# Redesigning a minibinder against a peroxiredoxin

The target is a peroxiredoxin from Pseudomonadota.

Target sequence: KKPMDFSLQQALKKGPVVLYFFPAAFTKGCTLEAHDFAEATDQFNKLGATVVGVTAGNIDQVDKFSEVECRNKFAVAADPGAKVAGEYQTQMQMNGKTLSDRTSFVIAPDGKILLSYTDRNPDAHIEKTMAAVKQYAQTHS

Starting minibinder: SNNIFDSPEYIERQFYRAAEGAEATFVMLLNELKNGKVSREEAIEVIREVISLIREARKLARRLPSLKKEYEELIEDIREQYEKYKNQ

The two are predicted to dock like this:
């Protein structure tokens, strides 16, 4: 009954992956970004892309956040200690806590990073990631 | 520290990290308080961390006037988080 662990390799078999990192569940910016990605998920999926969210902050509430704010449209993975964020060089340090910045990646099935975008503004993330996915779909139809 | 990375872009990035960190830390504290998972002493220490991050954000906003509105939004976001907590 536990949420399935995210596997990037399994998701990449289906197509490109929009892997977005956010600082913590239920902050205002992270909630707005989750709503925006949830609203866009059907379009991403139609283009062959899978959306996955990742956070190291407030991870006890990640399942609730996924249900309430992401409306179960995409998976949200807990990243204890921001280990995955560290692998993607998107950690931020604050007074004994390590979280991620707000950074979105678009990753091609072969593992190539097509987009790496860090911005506080949630709306820019949907625009940038959608553009990268559309460009990939046009050249791999 | 005194380094050459005092560009507007660097200052903005440090501001956003401090601001996001402050709200994230505060939200996590509020959740722990709601669930009875933090002592009074632990909560006070976390509040000091939040204040430290807010002060850092303020210092950065004073260095770059375009961040004044963003700092005011941070303060309002913190107030909104507290109001949501109180009304639960």
């Amino acid at each position: 009954k536990k949420p399935m662990d995210f596997s990037l390799q399994q998701a990449l078999k289906k197509g490109p992956v929009v892997l977005y990192f956010f600082p913590a569940a239920f902050t205002k910016g992270c909630t707005l970004e989750a709503h925006d990605f949830a609203e866009a998920t059907d379009q991403f999926n139609k283009l062959g892309a899978t959306v996955v969210g990742v956070t190291a902050g407030n991870i006890d509430q990640v399942d609730k956040f996924s249900e309430v704010e992401c409306r179960n449209k995409f998976a949200v993975a807990a990243d204890p200690g921001a280990k995955v964020a560290g692998e993607y060089q998107t950690q931020m340090q604050m007074n004994g806590k390590t979280l991620s910045d707000r950074t979105s990646f678009v990753i091609a099935p072969d593992g190539k990073i097509l987009l790496s975008y860090t911005d506080r503004n949630p709306d820019a993330h949907i625009e940038k990631t959608m553009a990268a996915v559309k460009q990939y779909a046009q050249t791999h139809s | 520290s005194n380094n050459i990375f005092d560009s507007p872009e660097y200052i903005e990035r440090q501001f956003y990290r401090a601001a996001e960190g402050a709200e994230a830390t505060f939200v996590m504290l509020l959740n722990e308080l709601k669930n009875g998972k933090v002592s009074r002493e632990e909560a006070i220490e976390v509040i000091r961390e939040v204040i430290s991050l807010i002060r850092e954000a303020r210092k950065l906003a004073r260095r770059l006037p375009s961040l004044k509105k963003e700092y005011e939004e941070l303060i309002e976001d913190i107030r909104e988080q507290y109001e949501k907590y109180k009304n639960q």

All structures and binding effects described here were computed rather than measured.

## Round 1: Glu80 to Gln

Changing the binder's Glu80 to Gln left the predicted stability of the complex about the same. The glutamate, on helix 3, had formed a salt bridge with target Lys28, whereas the neutral amide found no steady partner. That bridge seemed dispensable, although a new one between binder Lys37 and target Asp60 may have compensated. The starting design remained the incumbent.

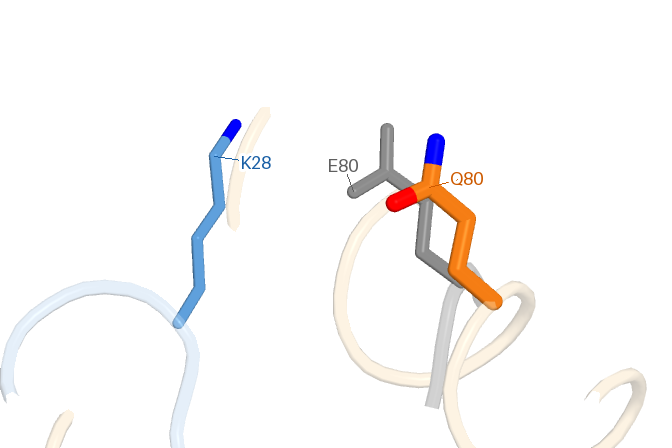
Glu80 to Gln beside target Lys28, with the old side chain in gray, the new one in orange and target residues in blue. Throughout, dashed lines are the polar contacts of just the one model drawn; the description keeps to bonds found in a majority of the models.

## Round 2: Glu23 to Tyr

The predicted outcome of Glu23 to Tyr was a large loss of engagement. From helix 1, the glutamate had rested against target Thr27 and hydrogen bonded to the backbone of target Lys28. The variant could not be placed reliably, perhaps because a bulky ring could not reproduce that close polar fit. Glu23 stayed.

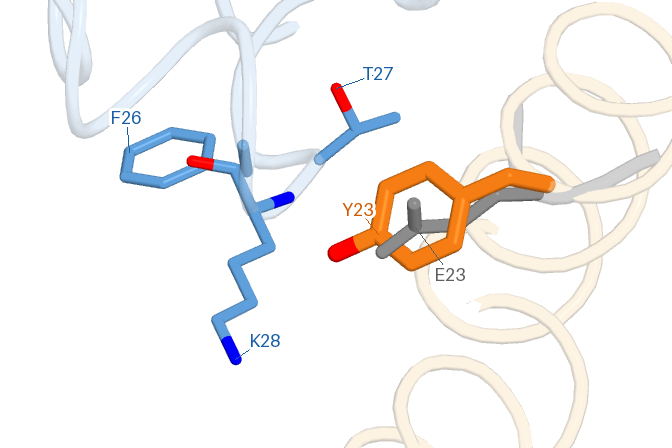
Glu23 to Tyr near target Phe26, Thr27 and Lys28, with the variant laid onto the earlier design's pose.

## Round 3: Tyr16 to Phe and Ala24 to Val

Tyr16 to Phe with Ala24 to Val, both on helix 1, was likely an improvement. Alanine had only grazed the target, while valine packed against its Pro23, Thr27 and Met94. Phe16 made less contact with target Arg120 than the tyrosine had. Nearby, binder Arg17 lost its salt bridge to target Asp101, and binder Thr25 settled against target Asn95.

Better filling of a largely nonpolar patch by valine was a plausible explanation, but neither substitution was tested alone. Both entered the new incumbent.

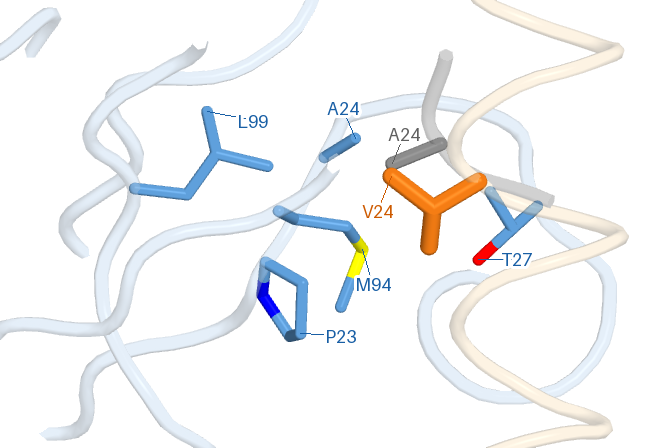
Ala24 to Val among target Pro23, Ala24, Thr27, Met94 and Leu99.

## Round 4: Met28 to Phe, Glu32 to Arg and Leu53 to Ile

The model suggested that Met28 to Phe, Glu32 to Arg and Leu53 to Ile together loosened binding severely. On helix 1, Met28 had nestled among target Ala24, Gly57, Lys97 and Leu99, and Glu32 had formed a salt bridge with that same lysine. Leu53, on helix 2, had no lasting target contact.

No dependable binding mode emerged. A rigid ring at 28 or a positive charge facing the lysine could each have hurt, but this round could not separate them. All three were dropped.

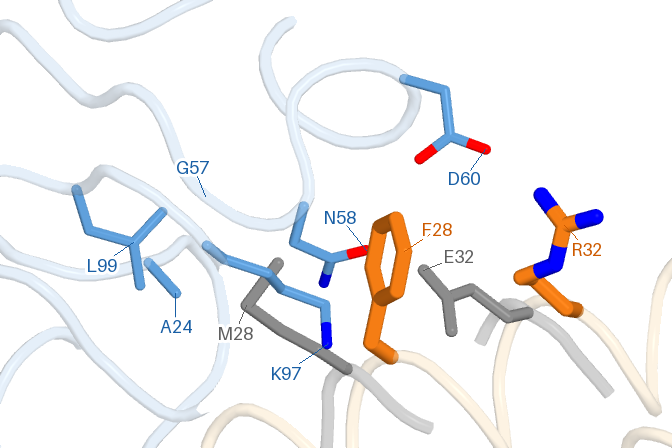
Met28 to Phe and Glu32 to Arg, with target Ala24, Gly57, Asp60, Lys97 and Leu99.

## Round 5: Met28 to Phe

With only Met28 to Phe installed, the design was predicted to be a far inferior binder, again without a credible pose. This substitution was therefore enough to account for the previous loss, leaving the other two unjudged. Flexible methionine presumably adapted to the space between target Ala24, Gly57, Lys97 and Leu99 as a broad, flat ring could not. Met28 was retained.

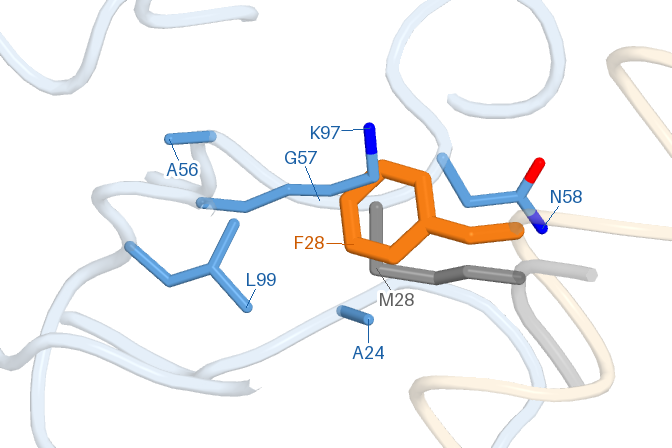
Met28 to Phe near target Ala24, Gly57, Asn58, Lys97 and Leu99.

## Round 6: Glu23 to Leu

What Glu23 to Leu did to predicted binding was reduce it sharply. The incumbent's glutamate lay against target Thr27 and Lys28 and bonded to the latter's backbone; the variant had no well-defined position on the target. Leucine is close to glutamate in size but cannot hydrogen bond through its side chain, suggesting that polarity mattered as well as bulk. It was discarded.

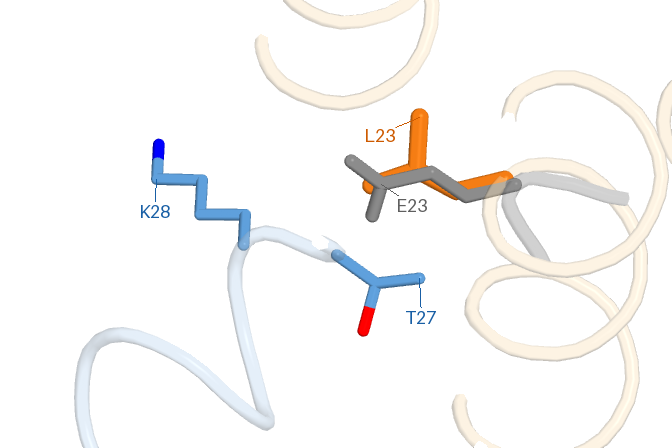
Glu23 to Leu beside target Thr27 and Lys28.

## Round 7: Thr25 to Asn

Thr25 to Asn stabilized the modeled complex. Threonine, on helix 1, had simply leaned on target Asn95. Asparagine hydrogen bonded to that residue and also packed against target Met94, probably because its amide reached farther than the threonine hydroxyl. The variant became the incumbent, even though binder Glu20 now sat near the like charge of target Asp101.

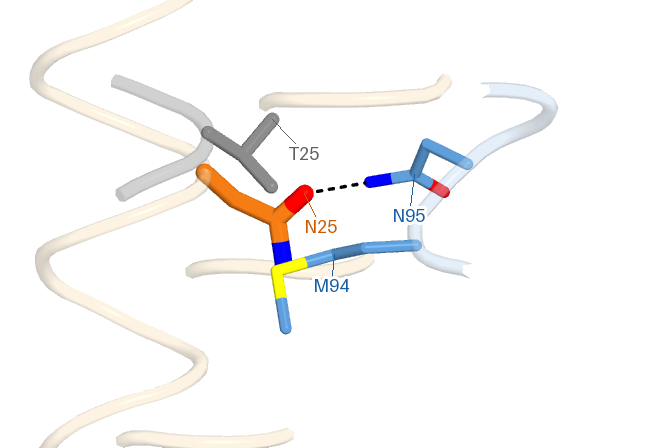
Thr25 to Asn beside target Met94 and Asn95.

## Round 8: Phe16 to Glu, Glu20 to Thr and Asn25 to Asp

For Phe16 to Glu, Glu20 to Thr and Asn25 to Asp, the computed outcome was a loss. Phe16 had packed on target Arg120 and Asn121, and Glu20 had formed salt bridges with target Arg102 and Arg120.

The binder now docked differently. Glu16 hydrogen bonded to target Gln61, close to the like-charged target Asp60, while Thr20 bonded to target Asn58 and Asp25 had no steady partner. Removing several anchors at once probably let helix 1 move, though no single substitution could be blamed. The incumbent stood.

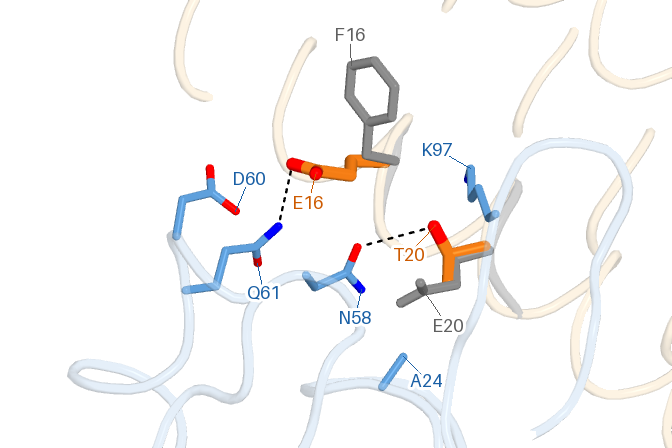
Glu20 to Thr and Phe16 to Glu near target Asn58, Asp60 and Gln61, with the old binder laid onto the new pose.

## Round 9: Glu23 to Val

Glu23 to Val was likely a major setback. Valine still touched target Thr27 but lost both the packing and the backbone hydrogen bond at target Lys28. Farther along helix 1, binder Phe16 and Arg17 lost contact with target Arg120, and binder Glu20 with target Pro23. The polar contact at position 23 thus appeared to help seat the helix. Valine was not kept.

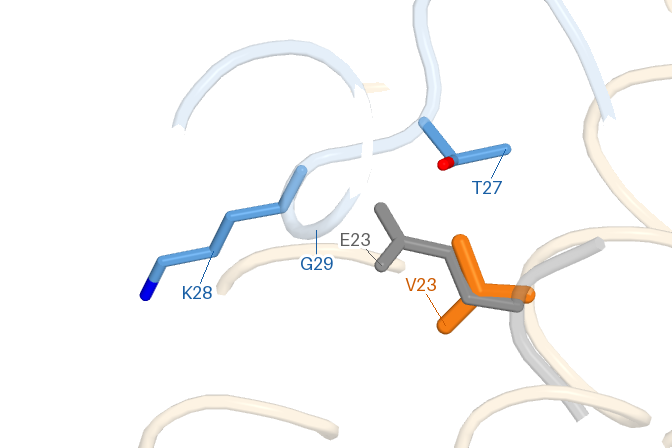
Glu23 to Val beside target Thr27, Lys28 and Gly29.

## Round 10: Glu23 to Trp

Modeling indicated that Glu23 to Trp greatly loosened binding. No convincing complex formed, so there were no new contacts to inspect. The indole was probably too large, and its NH no replacement for a carboxylate, where the binder met the backbone of target Lys28. The incumbent was unchanged.

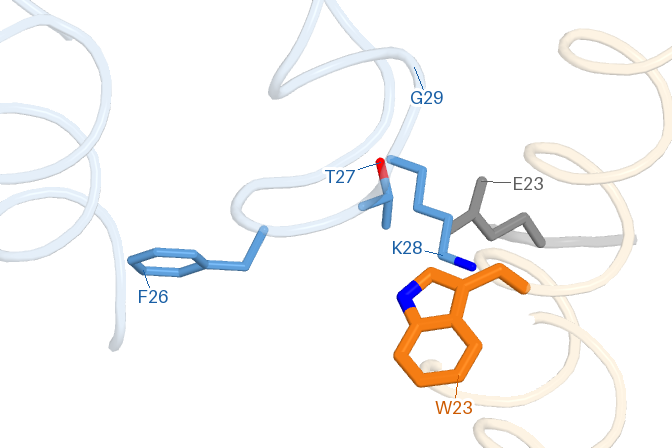
Glu23 to Trp near target Phe26, Thr27, Lys28 and Gly29.

## Round 11: Glu20 to Asp

With Glu20 to Asp in place, the design was expected to be a far superior binder. Aspartate preserved the salt bridges to target Arg102 and Arg120 and the packing on the latter. It gave up contact with target Pro23, but was no longer close to target Asp101. The shorter side chain may have held its charge by the arginines with less repulsion and less flexibility to lose. Asp20 joined the incumbent.

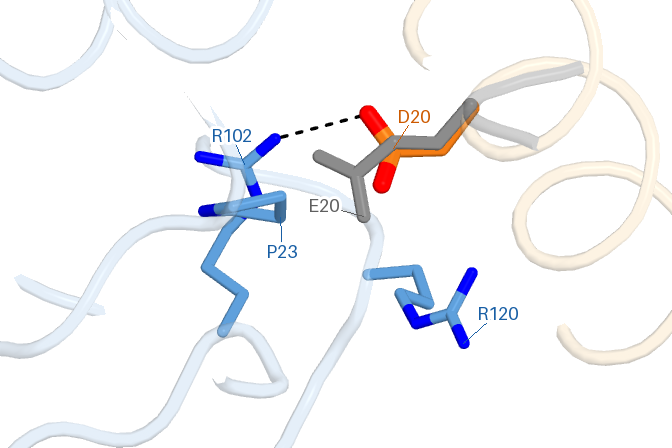
Glu20 to Asp with target Pro23, Arg102 and Arg120.

## Round 12: Phe16 to His, Asn25 to Tyr and Glu49 to Thr

Together, Phe16 to His, Asn25 to Tyr and Glu49 to Thr reduced predicted binding. His16 kept the contact with target Asn121 but lost target Arg120. Tyr25 packed on target Met94 and Asn95 and bonded to the latter's backbone, while Thr49, on helix 2, no longer reached Asn95 as glutamate had. The lost packing may have outweighed anything tyrosine offered, but the effects could not be separated. None was carried forward.

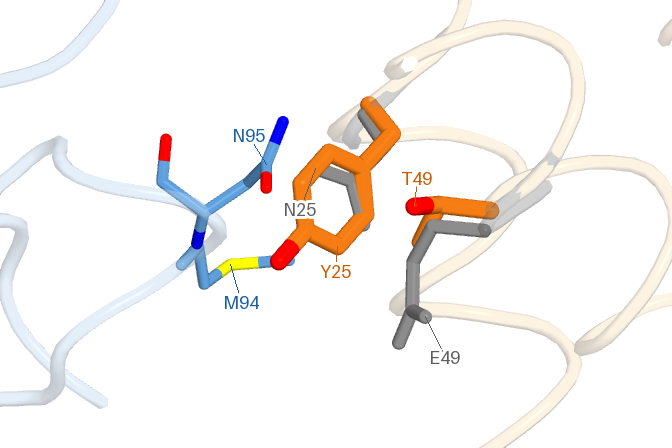
Asn25 to Tyr and Glu49 to Thr beside target Met94 and Asn95.

## Round 13: Phe16 to Leu

Phe16 to Leu strongly destabilized the predicted complex. Leucine still touched target Asn121 but, like the histidine before it, missed target Arg120. Hydrophobicity alone seemed insufficient: a six-membered aromatic ring offers arginine a broad face that a branched aliphatic chain lacks. Phe16 remained.

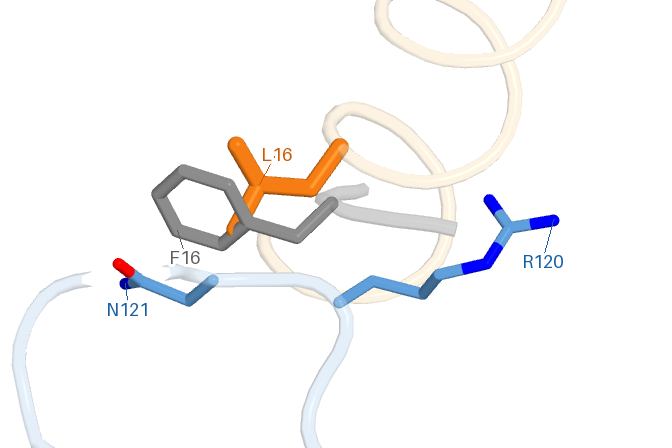
Phe16 to Leu beside target Arg120 and Asn121.

## Round 14: Asn35 to His

The outcome of Asn35 to His was essentially no change in modeled engagement. The asparagine, on helix 1, had hydrogen bonded to target Asp60, which histidine only brushed. That peripheral bond probably contributed little, and the incumbent kept Asn35.

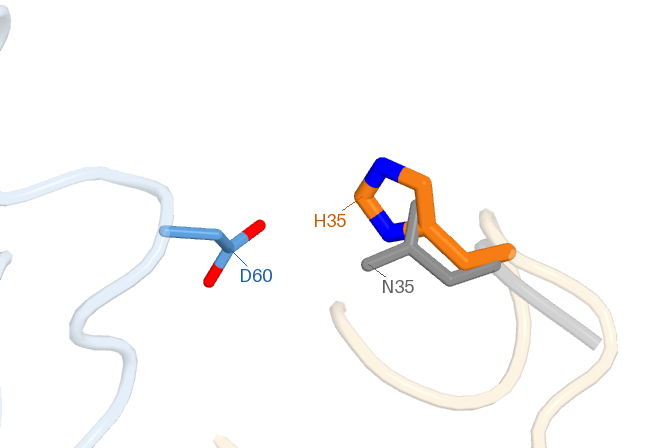
Asn35 to His beside target Asp60.

## Round 15: Glu23 to Asn, Lys69 to Glu and Gln81 to His

Glu23 to Asn, Lys69 to Glu and Gln81 to His, taken together, likely amounted to an improvement. Asn23 lost the packing on target Thr27 but kept both the packing and the backbone hydrogen bond at target Lys28, consistent with a need for a compact polar group.

On helix 3, His81 bonded to the backbone of target Phe26, which the incumbent's glutamine had scarcely touched. Position 69 made no steady target contact before or after. Elsewhere, binder Glu73 gained a salt bridge to target Lys28, binder Glu70 approached the like-charged target Asp123, and binder Asn31 lost its bond to target Gln61. No one substitution could be credited, and all three passed into the incumbent.

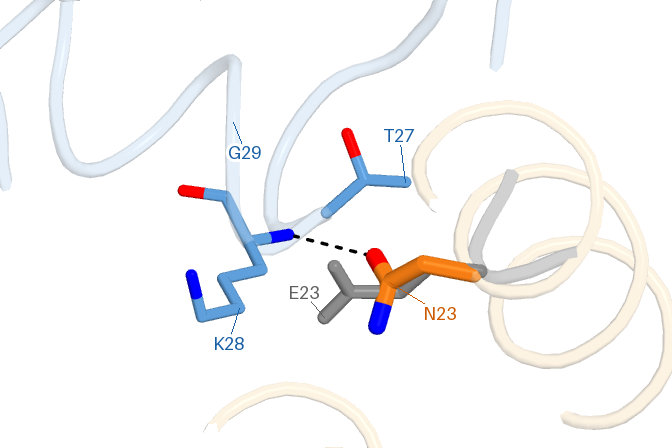
Glu23 to Asn beside target Thr27, Lys28 and Gly29.

## Round 16: Arg17 to Phe

The model suggested that Arg17 to Phe did not appreciably change binding. Both side chains packed from helix 1 against target Arg120, so the contact apparently did not require a positive charge. Arg17 was left in place.

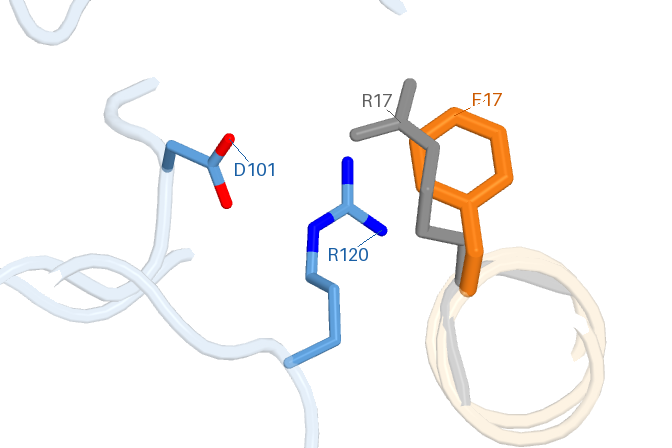
Arg17 to Phe near target Asp101 and Arg120.

## The final design

The round 15 design was the best overall, with a confidently modeled interface and predicted binding far better than the start's. It carried Tyr16 to Phe, Glu20 to Asp, Glu23 to Asn, Ala24 to Val, Thr25 to Asn, Lys69 to Glu and Gln81 to His.

Final sequence: SNNIFDSPEYIERQFFRAADGANVNFVMLLNELKNGKVSREEAIEVIREVISLIREARKLARRLPSLKEEYEELIEDIREHYEKYKNQ

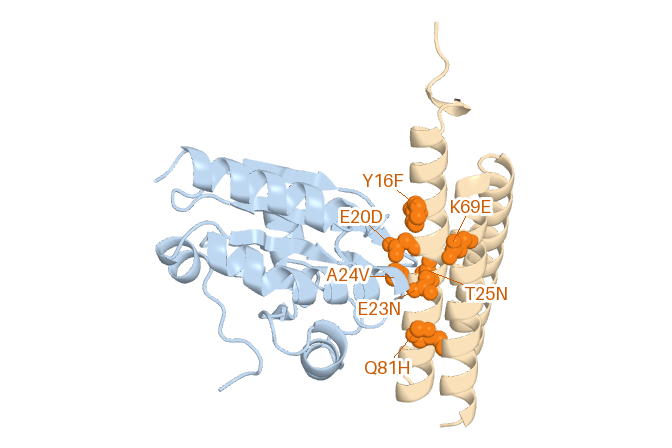
The final complex, with the target in pale blue, the binder in pale orange and side chains that differ from the start as orange spheres.

## What this target wants

The predictions favored an interface carried mainly by the binder's helix 1. At one end, they favored Phe16 against target Arg120 and Asn121, and a short acid, Asp20, bridging target Arg102 and Arg120. In the middle, they favored flexible Met28 by target Lys97 and Leu99, and Asn25 bonding to target Asn95. Val24 filled the patch by target Pro23, Thr27 and Met94, though it was introduced only as part of a pair.

Position 23 needed a modest polar side chain, Glu or Asn, bonded to the backbone of target Lys28. Helix 3 added acids around that lysine and His81 at the backbone of target Phe26. Binder positions 17, 35 and 80 tolerated the substitutions tried.

The models argued against aliphatic or bulky aromatic residues at 23, phenylalanine at 28, leucine at 16, and removing several helix 1 anchors at once.